# A nanobody against the TnpV protein, one mutation at a time

The nanobody covers a mostly helical surface of the bacterial TnpV protein, where methionine, leucine and aromatic side chains lie among polar and charged ones.

Target sequence: MERLRIEYGTGYMELNVEAFFPCKMPAMRKAARLINSYCTDEARAELLSELREMADGYKALCDMYRETEEALPADSPERRHWRAQFNKTEALRRRMEGNIRLISGGGKG

Starting nanobody: QVQLQESGGGLVQAGGSLRLSCAASGSVGSIDQMGWYRQAPGKQREFVAISRGGSISYAGSVKGRFTISRDNAKNTVYLQMNSLEPEDTAVYYCNVGQGVFIYWGQGTQVTVSA

Co-folded model of the target and the binder:
Amino acid sequence: MERLRIEYGTGYMELNVEAFFPCKMPAMRKAARLINSYCTDEARAELLSELREMADGYKALCDMYRETEEALPADSPERRHWRAQFNKTEALRRRMEGNIRLISGGGKG
Amino acid sequence: QVQLQESGGGLVQAGGSLRLSCAASGSVGSIDQMGWYRQAPGKQREFVAISRGGSISYAGSVKGRFTISRDNAKNTVYLQMNSLEPEDTAVYYCNVGQGVFIYWGQGTQVTVSA
Repeated sequence: MERLRIEYGTGYMELNVEAFFPCKMPAMRKAARLINSYCTDEARAELLSELREMADGYKALCDMYRETEEALPADSPERRHWRAQFNKTEALRRRMEGNIRLISGGGKG
Repeated sequence: QVQLQESGGGLVQAGGSLRLSCAASGSVGSIDQMGWYRQAPGKQREFVAISRGGSISYAGSVKGRFTISRDNAKNTVYLQMNSLEPEDTAVYYCNVGQGVFIYWGQGTQVTVSA
């Protein structure tokens, strides 16, 4: 769904945004260099807009899992499951925020 | 890209039962989470039930009385509400999670008379 096309010279590359931006830092740094070097300001702004929408989605899921855990009885074994979902989702959200900073801080300059 | 259609609300006497349905259509691949929330007049929307990856949980106020279930072939989630009480009166909203995106229905009114 979320494929970013980056054109350079006579070629291009495509990134699957959903699969790529949770990835480990070395791959993300490489992608950020290519984006900051070759994307137009308009294309980069569109990418950042999509990434922020995804980060907002992670935030909403985090809020849901926290609310779910808090609504369960205090001694419910199910609380551990929803706390784990929260922790996993929060880690993904924090990684996304870091990746957004790499692309925002690089700019075209 | 996901449209939700809720149905099954209505007026019922205390002690009665209702079954709510929420059918998802559109780009329904990879729906991995479905839930029910409710909002009574003058109150904040509150969690009722959630189903994700085979895990199901209920708010303490409805546990034992309400049952969430899912028909994956129809992309539909259900809420069976038994032993209804006037305090269950609210607009009931379904939602679905698809990856990081959350879609909400328009809600269906449930009114439980004494």

Residues are numbered sequentially along each chain, without an antibody numbering scheme. At the start, the binder's CDR3 loop lies along the target from E53 to M64, CDR1 meets target Y65, and CDR2 gathers around target H81 and W82. Framework residues also rest on target M64, T68 and A71.

Every structure and every effect on binding here is computed, and none is measured. Each step makes one mutation in the binder and compares the variant with the running best.

Step 1. Problem: Is the I56N variant worse at binding the target than the starting design? Solution: Yes, it is predicted to be worse. In CDR2, I56 only grazes target E78, yet with asparagine the binder has no reliable placement. So faint a contact does not explain the loss. I56 stays.

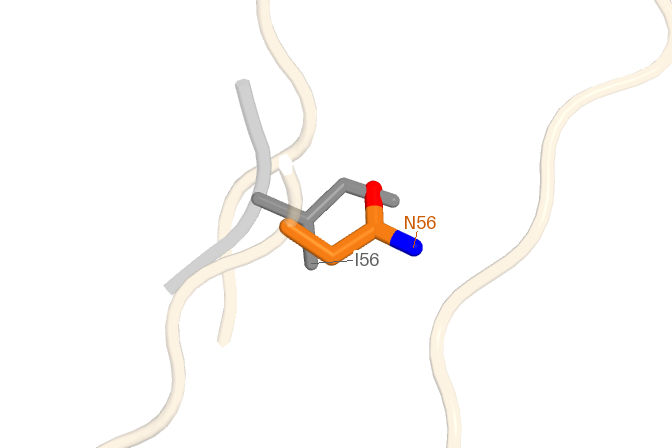
I56N, with no target residue near enough to draw; close-ups show the old side chain in gray, the new one in orange and target residues in blue. Here and below, any dashes link polar atoms that lie close in one sampled model; a bond that most other predictions lack is treated as absent in the text.

Step 2. Problem: Could I50L cost the binder some of its grip? Solution: No, the predicted grip tightens. In CDR2, I50 rests against target W82 alone, whereas leucine also reaches target M64, Y65 and T68. Moving the branch farther from the backbone probably suits this largely nonpolar patch. Binder R52 also gains a backbone hydrogen bond to target H81 and contact with Q85, and binder S57 a hydrogen bond to target E78. I50L joins the running best.

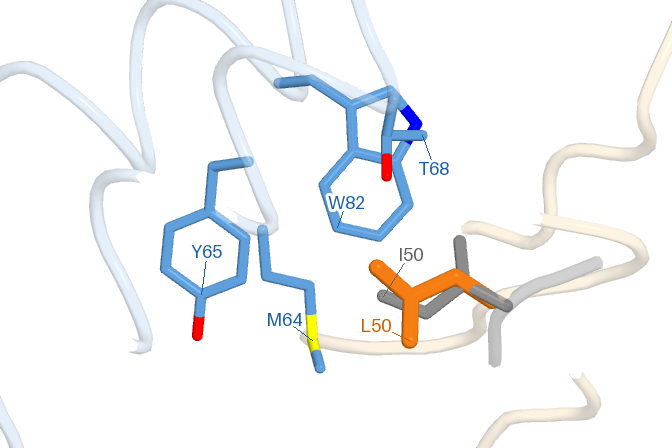
I50L with target M64, Y65, T68 and W82.

Step 3. Problem: Is R52S bad news for binding? Solution: Yes, predicted binding is far worse. In CDR2, R52 lies against target Y65, W82 and Q85 and hydrogen-bonds to Y65 and Q85. The serine variant yields no trustworthy complex, perhaps because so short a side chain cannot span these partners. R52 stays.

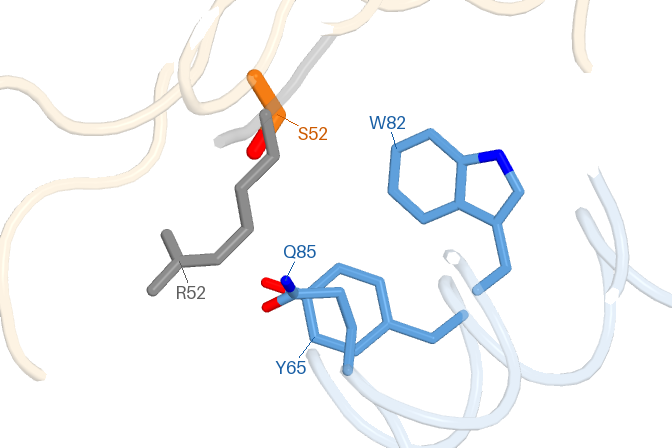
R52S laid onto the earlier design's pose, with target Y65, W82 and Q85.

Step 4. Problem: Is the L50M variant worth pursuing? Solution: No, it is predicted to bind far worse. L50 sits among target M64, Y65, T68 and W82, and with methionine the binder's position becomes uncertain. Both residues are hydrophobic, so the patch seems to favor leucine's particular shape over a longer, more flexible chain. L50 is kept.

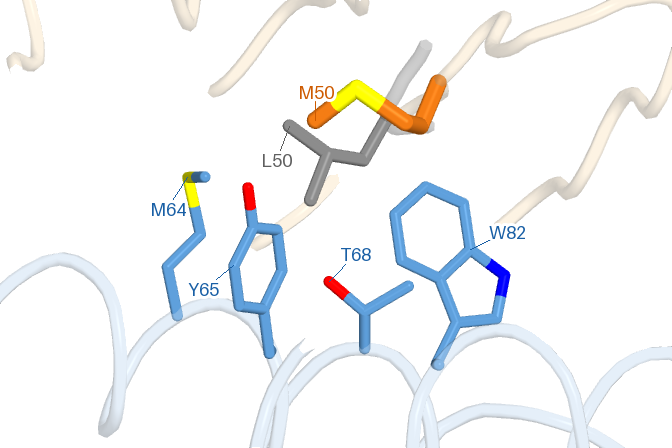
L50M with target M64, Y65, T68 and W82.

Step 5. Problem: Should we worry that S55T might wreck binding? Solution: No, it is expected to enhance it. In the running best, CDR2 residue S55 touches target H81, while threonine touches both H81 and W82. The added methyl group plausibly supplies a little packing against the aromatic rings without giving up the hydroxyl. S55T is carried forward alongside I50L.

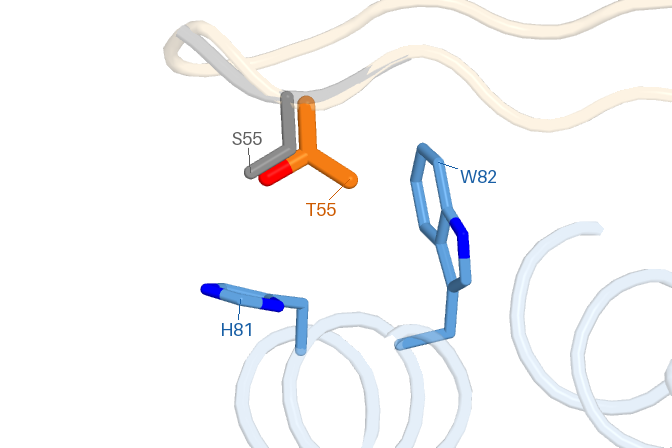
S55T with target H81 and W82.

Step 6. Problem: Does the R52K variant bind worse than the running best? Solution: No, it is computed to be about equivalent. Lysine preserves the packing against target Y65, W82 and Q85, loses arginine's hydrogen bonds to Y65 and Q85, and adds a backbone hydrogen bond to target H81. Another long, positive side chain apparently does much the same job. With no gain, R52 remains.

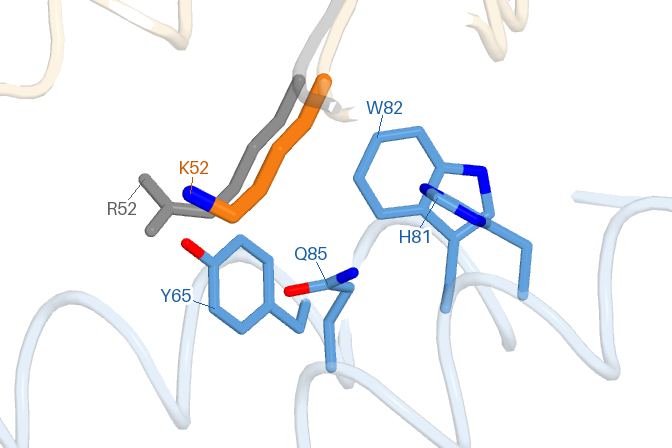
R52K with target Y65, H81, W82 and Q85.

Step 7. Problem: Could T55I loosen the binder's hold? Solution: No, the modelled hold stays much as before. Isoleucine keeps threonine's contact with target H81 but loses the one with W82. This suggests that neither the hydroxyl nor the W82 contact is essential, and that the branched shape both residues share may be what helps. T55 is retained.

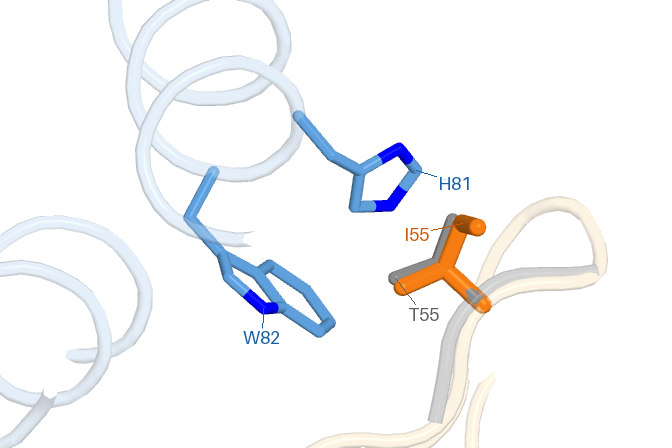
T55I with target H81 and W82.

Step 8. Problem: Does S57Y spell trouble for binding? Solution: Yes, the predicted loss is large. In CDR2, S57 nestles against target L72 and W82 and hydrogen-bonds to E78 and W82. No dependable arrangement emerges with tyrosine. Its ring probably crowds the site and carries the hydroxyl too far out to make the same bonds. S57 stays.

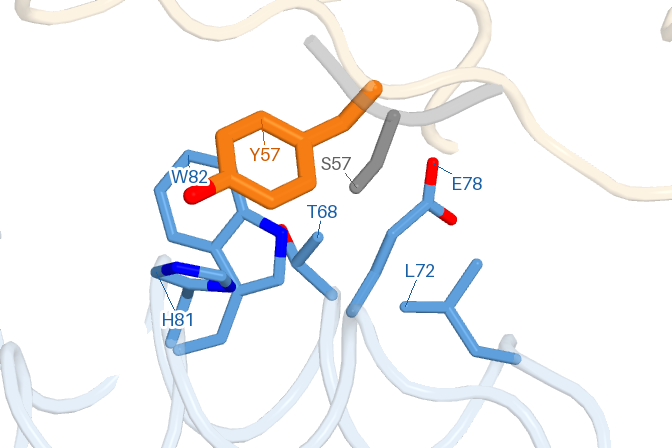
S57Y laid onto the earlier design's pose, with target T68, L72, E78, H81 and W82.

Step 9. Problem: Is V100I worth taking further? Solution: No, it is predicted to bind worse. At this CDR3 position, valine and isoleucine both lean on target M54 and Y58, so the contacts alone do not explain the difference. The extra carbon may be awkward to fit against the helix. The running best keeps V100.

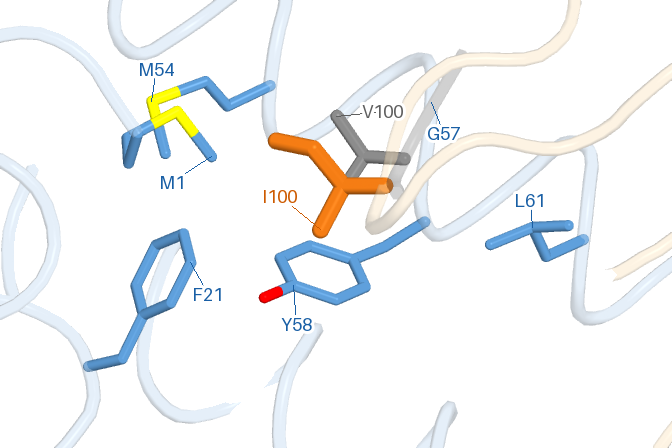
V100I with target M1, F21, M54, G57, Y58 and L61.

Step 10. Problem: Is there reason to fear that S57H harms binding? Solution: Yes, binding is predicted to worsen sharply. Serine hydrogen-bonds to target E78 and W82, whereas the histidine variant cannot be placed with confidence. Histidine can form hydrogen bonds too, so the likelier difficulty is its size and geometry beside target L72 and W82. The mutation is dropped.

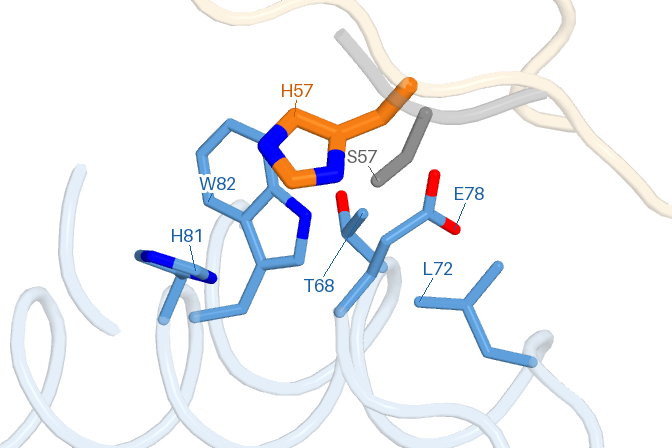
S57H laid onto the earlier design's pose, with target T68, L72, E78, H81 and W82.

Step 11. Problem: Is the G99S variant a weaker binder than the running best? Solution: No, the two are predicted to be about equal. In CDR3, G99 just brushes target L61, and serine adds only a glancing contact with target E18. There seems to be room for a small side chain, but little for it to hold. G99 remains.

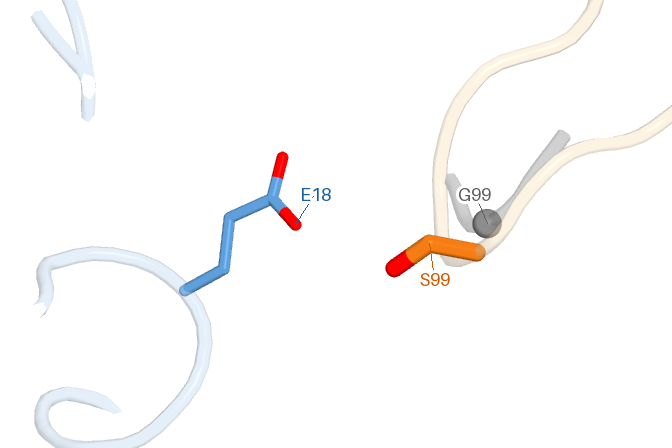
G99S with target E18.

Step 12. Problem: Could Y58W cost the binder some grip? Solution: No, the computed grip is essentially unchanged. The binder's own Y58, in CDR2, hardly reaches target L72, and the same is true of tryptophan. A larger ring presumably adds little at the rim of the interface. The binder keeps its tyrosine.

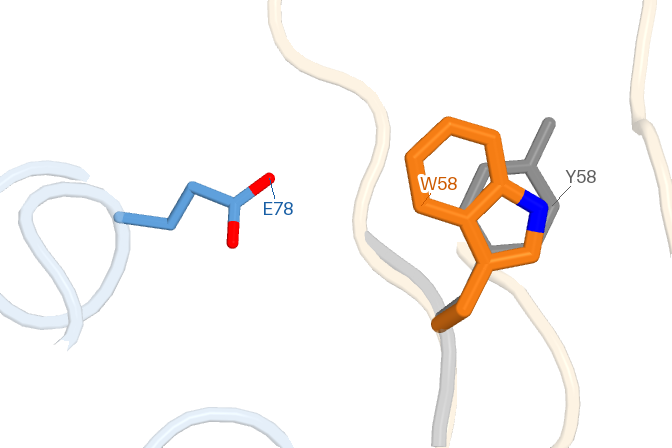
Binder mutation Y58W with target E78.

Step 13. Problem: Is Q33Y bad news for the binder? Solution: Yes, its predicted binding falls steeply. In CDR1, Q33 both touches target Y65 and hydrogen-bonds to it. With tyrosine, no convincing complex is found. A rigid ring may be unable to reproduce the bond made by glutamine's flexible amide, or may simply be too bulky. Q33 stays.

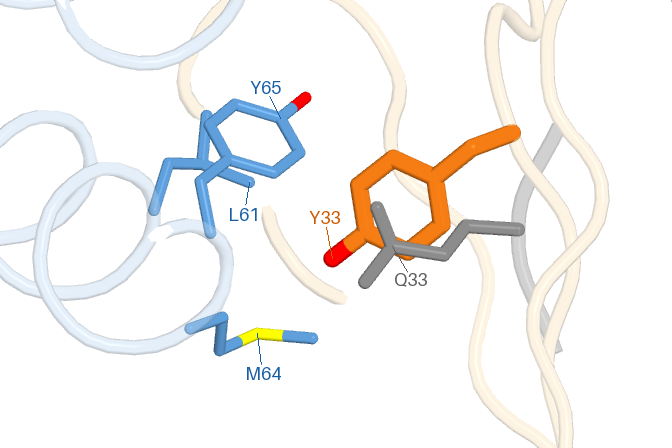
Q33Y with target L61, M64 and Y65.

Step 14. Problem: Is the V100A variant worth pursuing? Solution: Yes, it is predicted to bind better. Alanine still meets target M54 and Y58, as valine does. The only new contact brings binder R52 near target K88, a pairing of like charges that is unlikely to help. Since alanine beats valine and valine beats isoleucine, less bulk may let CDR3 settle more easily against the helix. V100A joins I50L/S55T in the running best.

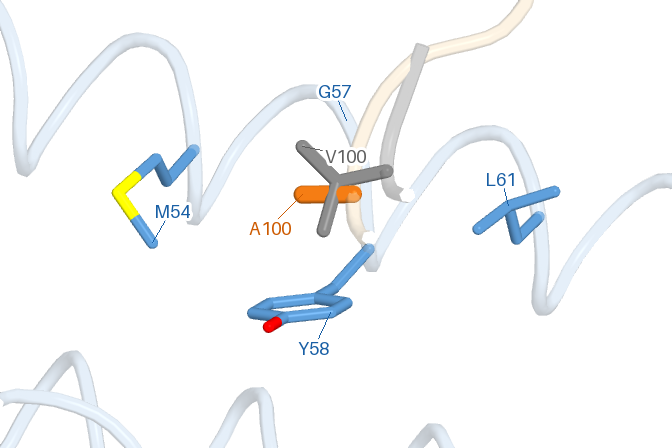
V100A with target M54, G57, Y58 and L61.

Step 15. Problem: Should we worry that S57V might spoil binding? Solution: Yes, binding is expected to be far worse. Valine removes the hydroxyl from a residue that hydrogen-bonds to target E78 and W82, and the variant has no well-defined place on the target. Taken with tyrosine and histidine, this suggests that the site needs both serine's small size and its polarity. S57 is kept.

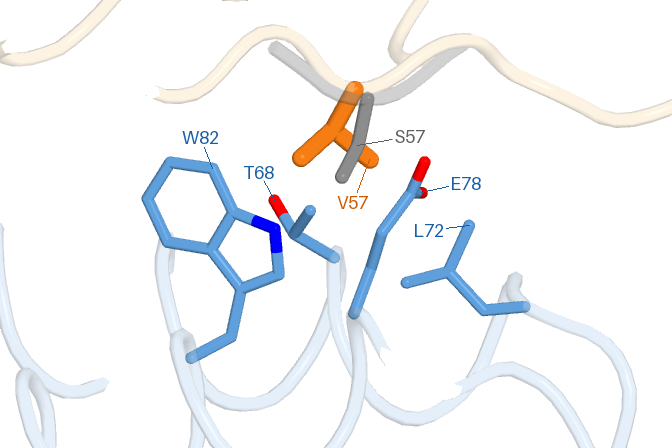
S57V laid onto the earlier design's pose, with target T68, L72, E78 and W82.

Step 16. Problem: Is the R52N variant worse at binding than the running best? Solution: No, it is modelled as roughly equivalent. Asparagine retains packing against target W82 and Q85 and hydrogen-bonds to Y65, H81 and Q85. It gives up packing against Y65, but also removes the like charge near target K88. These changes may offset one another, and a positive charge appears unnecessary here. R52 remains.

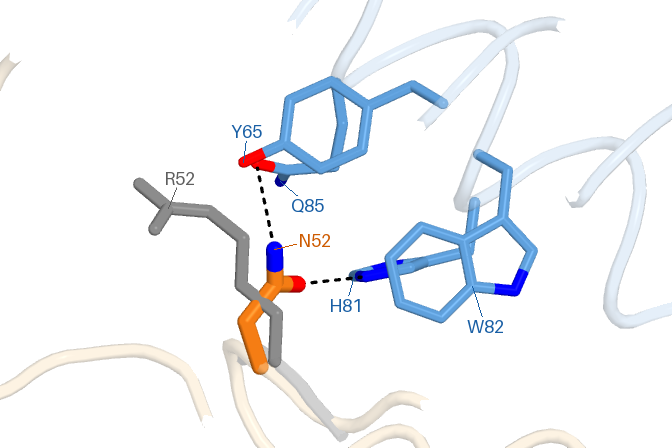
R52N with target Y65, H81, W82 and Q85.

Step 17. Problem: With A100 now in the binder, could R52K weaken the grip? Solution: No, the predicted grip again stays about the same. Lysine keeps the packing against target Y65, W82 and Q85 and the backbone hydrogen bond to H81. Both the hydrogen bond to target Q85 and the close approach to K88 disappear, possibly an even trade. The running best is unchanged.

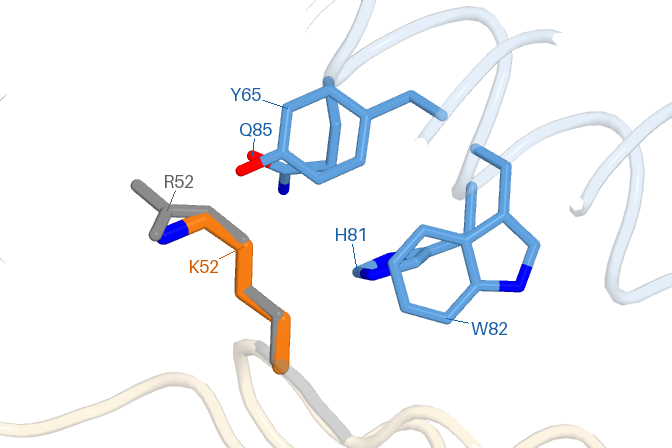
R52K with target Y65, H81, W82 and Q85.

Step 18. Problem: Is F101R bad news for binding? Solution: No, the prediction is neither good nor bad. In CDR3, F101 lies against target E53 and M54, while arginine forms salt bridges with target E18, E50 and E53. Binder F47 gains packing and a backbone hydrogen bond with target E67, and binder R52 a hydrogen bond to target Y65. However, binder L50 loses contact with target M64 and T68, and binder I102 with M64. The polar gains may merely balance the lost packing. F101 stays.

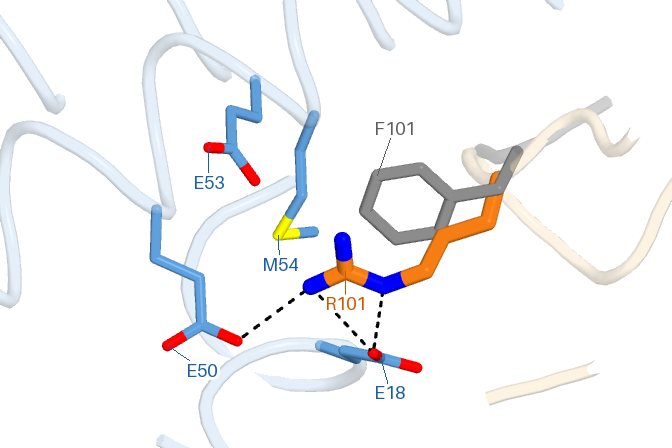
F101R with target E18, E50, E53 and M54.

The best design overall is I50L/S55T/V100A. It is predicted to bind far better than the start, although its modelled interface is only moderately confident.

Final nanobody: QVQLQESGGGLVQAGGSLRLSCAASGSVGSIDQMGWYRQAPGKQREFVALSRGGTISYAGSVKGRFTISRDNAKNTVYLQMNSLEPEDTAVYYCNVGQGAFIYWGQGTQVTVSA

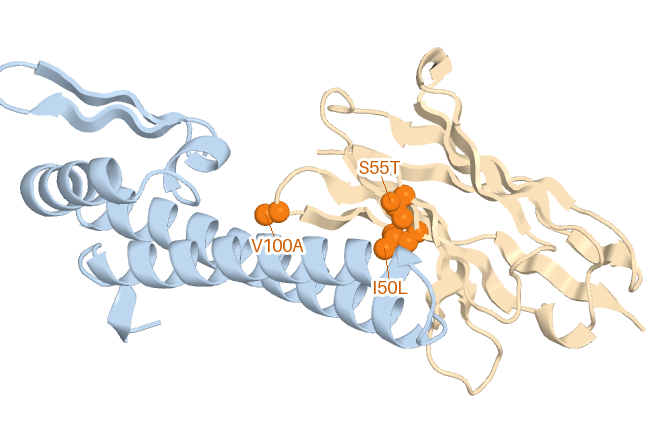
The whole final complex, with the target in pale blue, the binder in pale orange and the side chains changed by I50L/S55T/V100A as orange spheres.

What does this target want from a binder? The predictions favor closely fitted side chains around target Y65 and W82. At binder position 50 they prefer leucine, which also reaches target M64 and T68. At position 57 they prefer a small, polar serine that hydrogen-bonds to target E78 and W82, and at position 33 a glutamine bonded to target Y65. Position 52 appears to need enough reach to engage target Y65, W82 and Q85, which arginine, lysine and asparagine all provide. At position 55, threonine improves on serine, and isoleucine does about as well as threonine.

In CDR3, the predictions favor a small alanine at position 100, facing target M54 and Y58. Binder Y37, F47, I102 and W104 supply further hydrophobic packing, though no step tests them. The mutations at binder positions 58, 99 and 101 bring no predicted gain, even when they add salt bridges.

The changes to avoid in the binder, by these predictions, are methionine at 50, serine at 52, tyrosine at 33, and a ring or valine at 57. Isoleucine at 100 and asparagine at 56 carry smaller but clear predicted costs.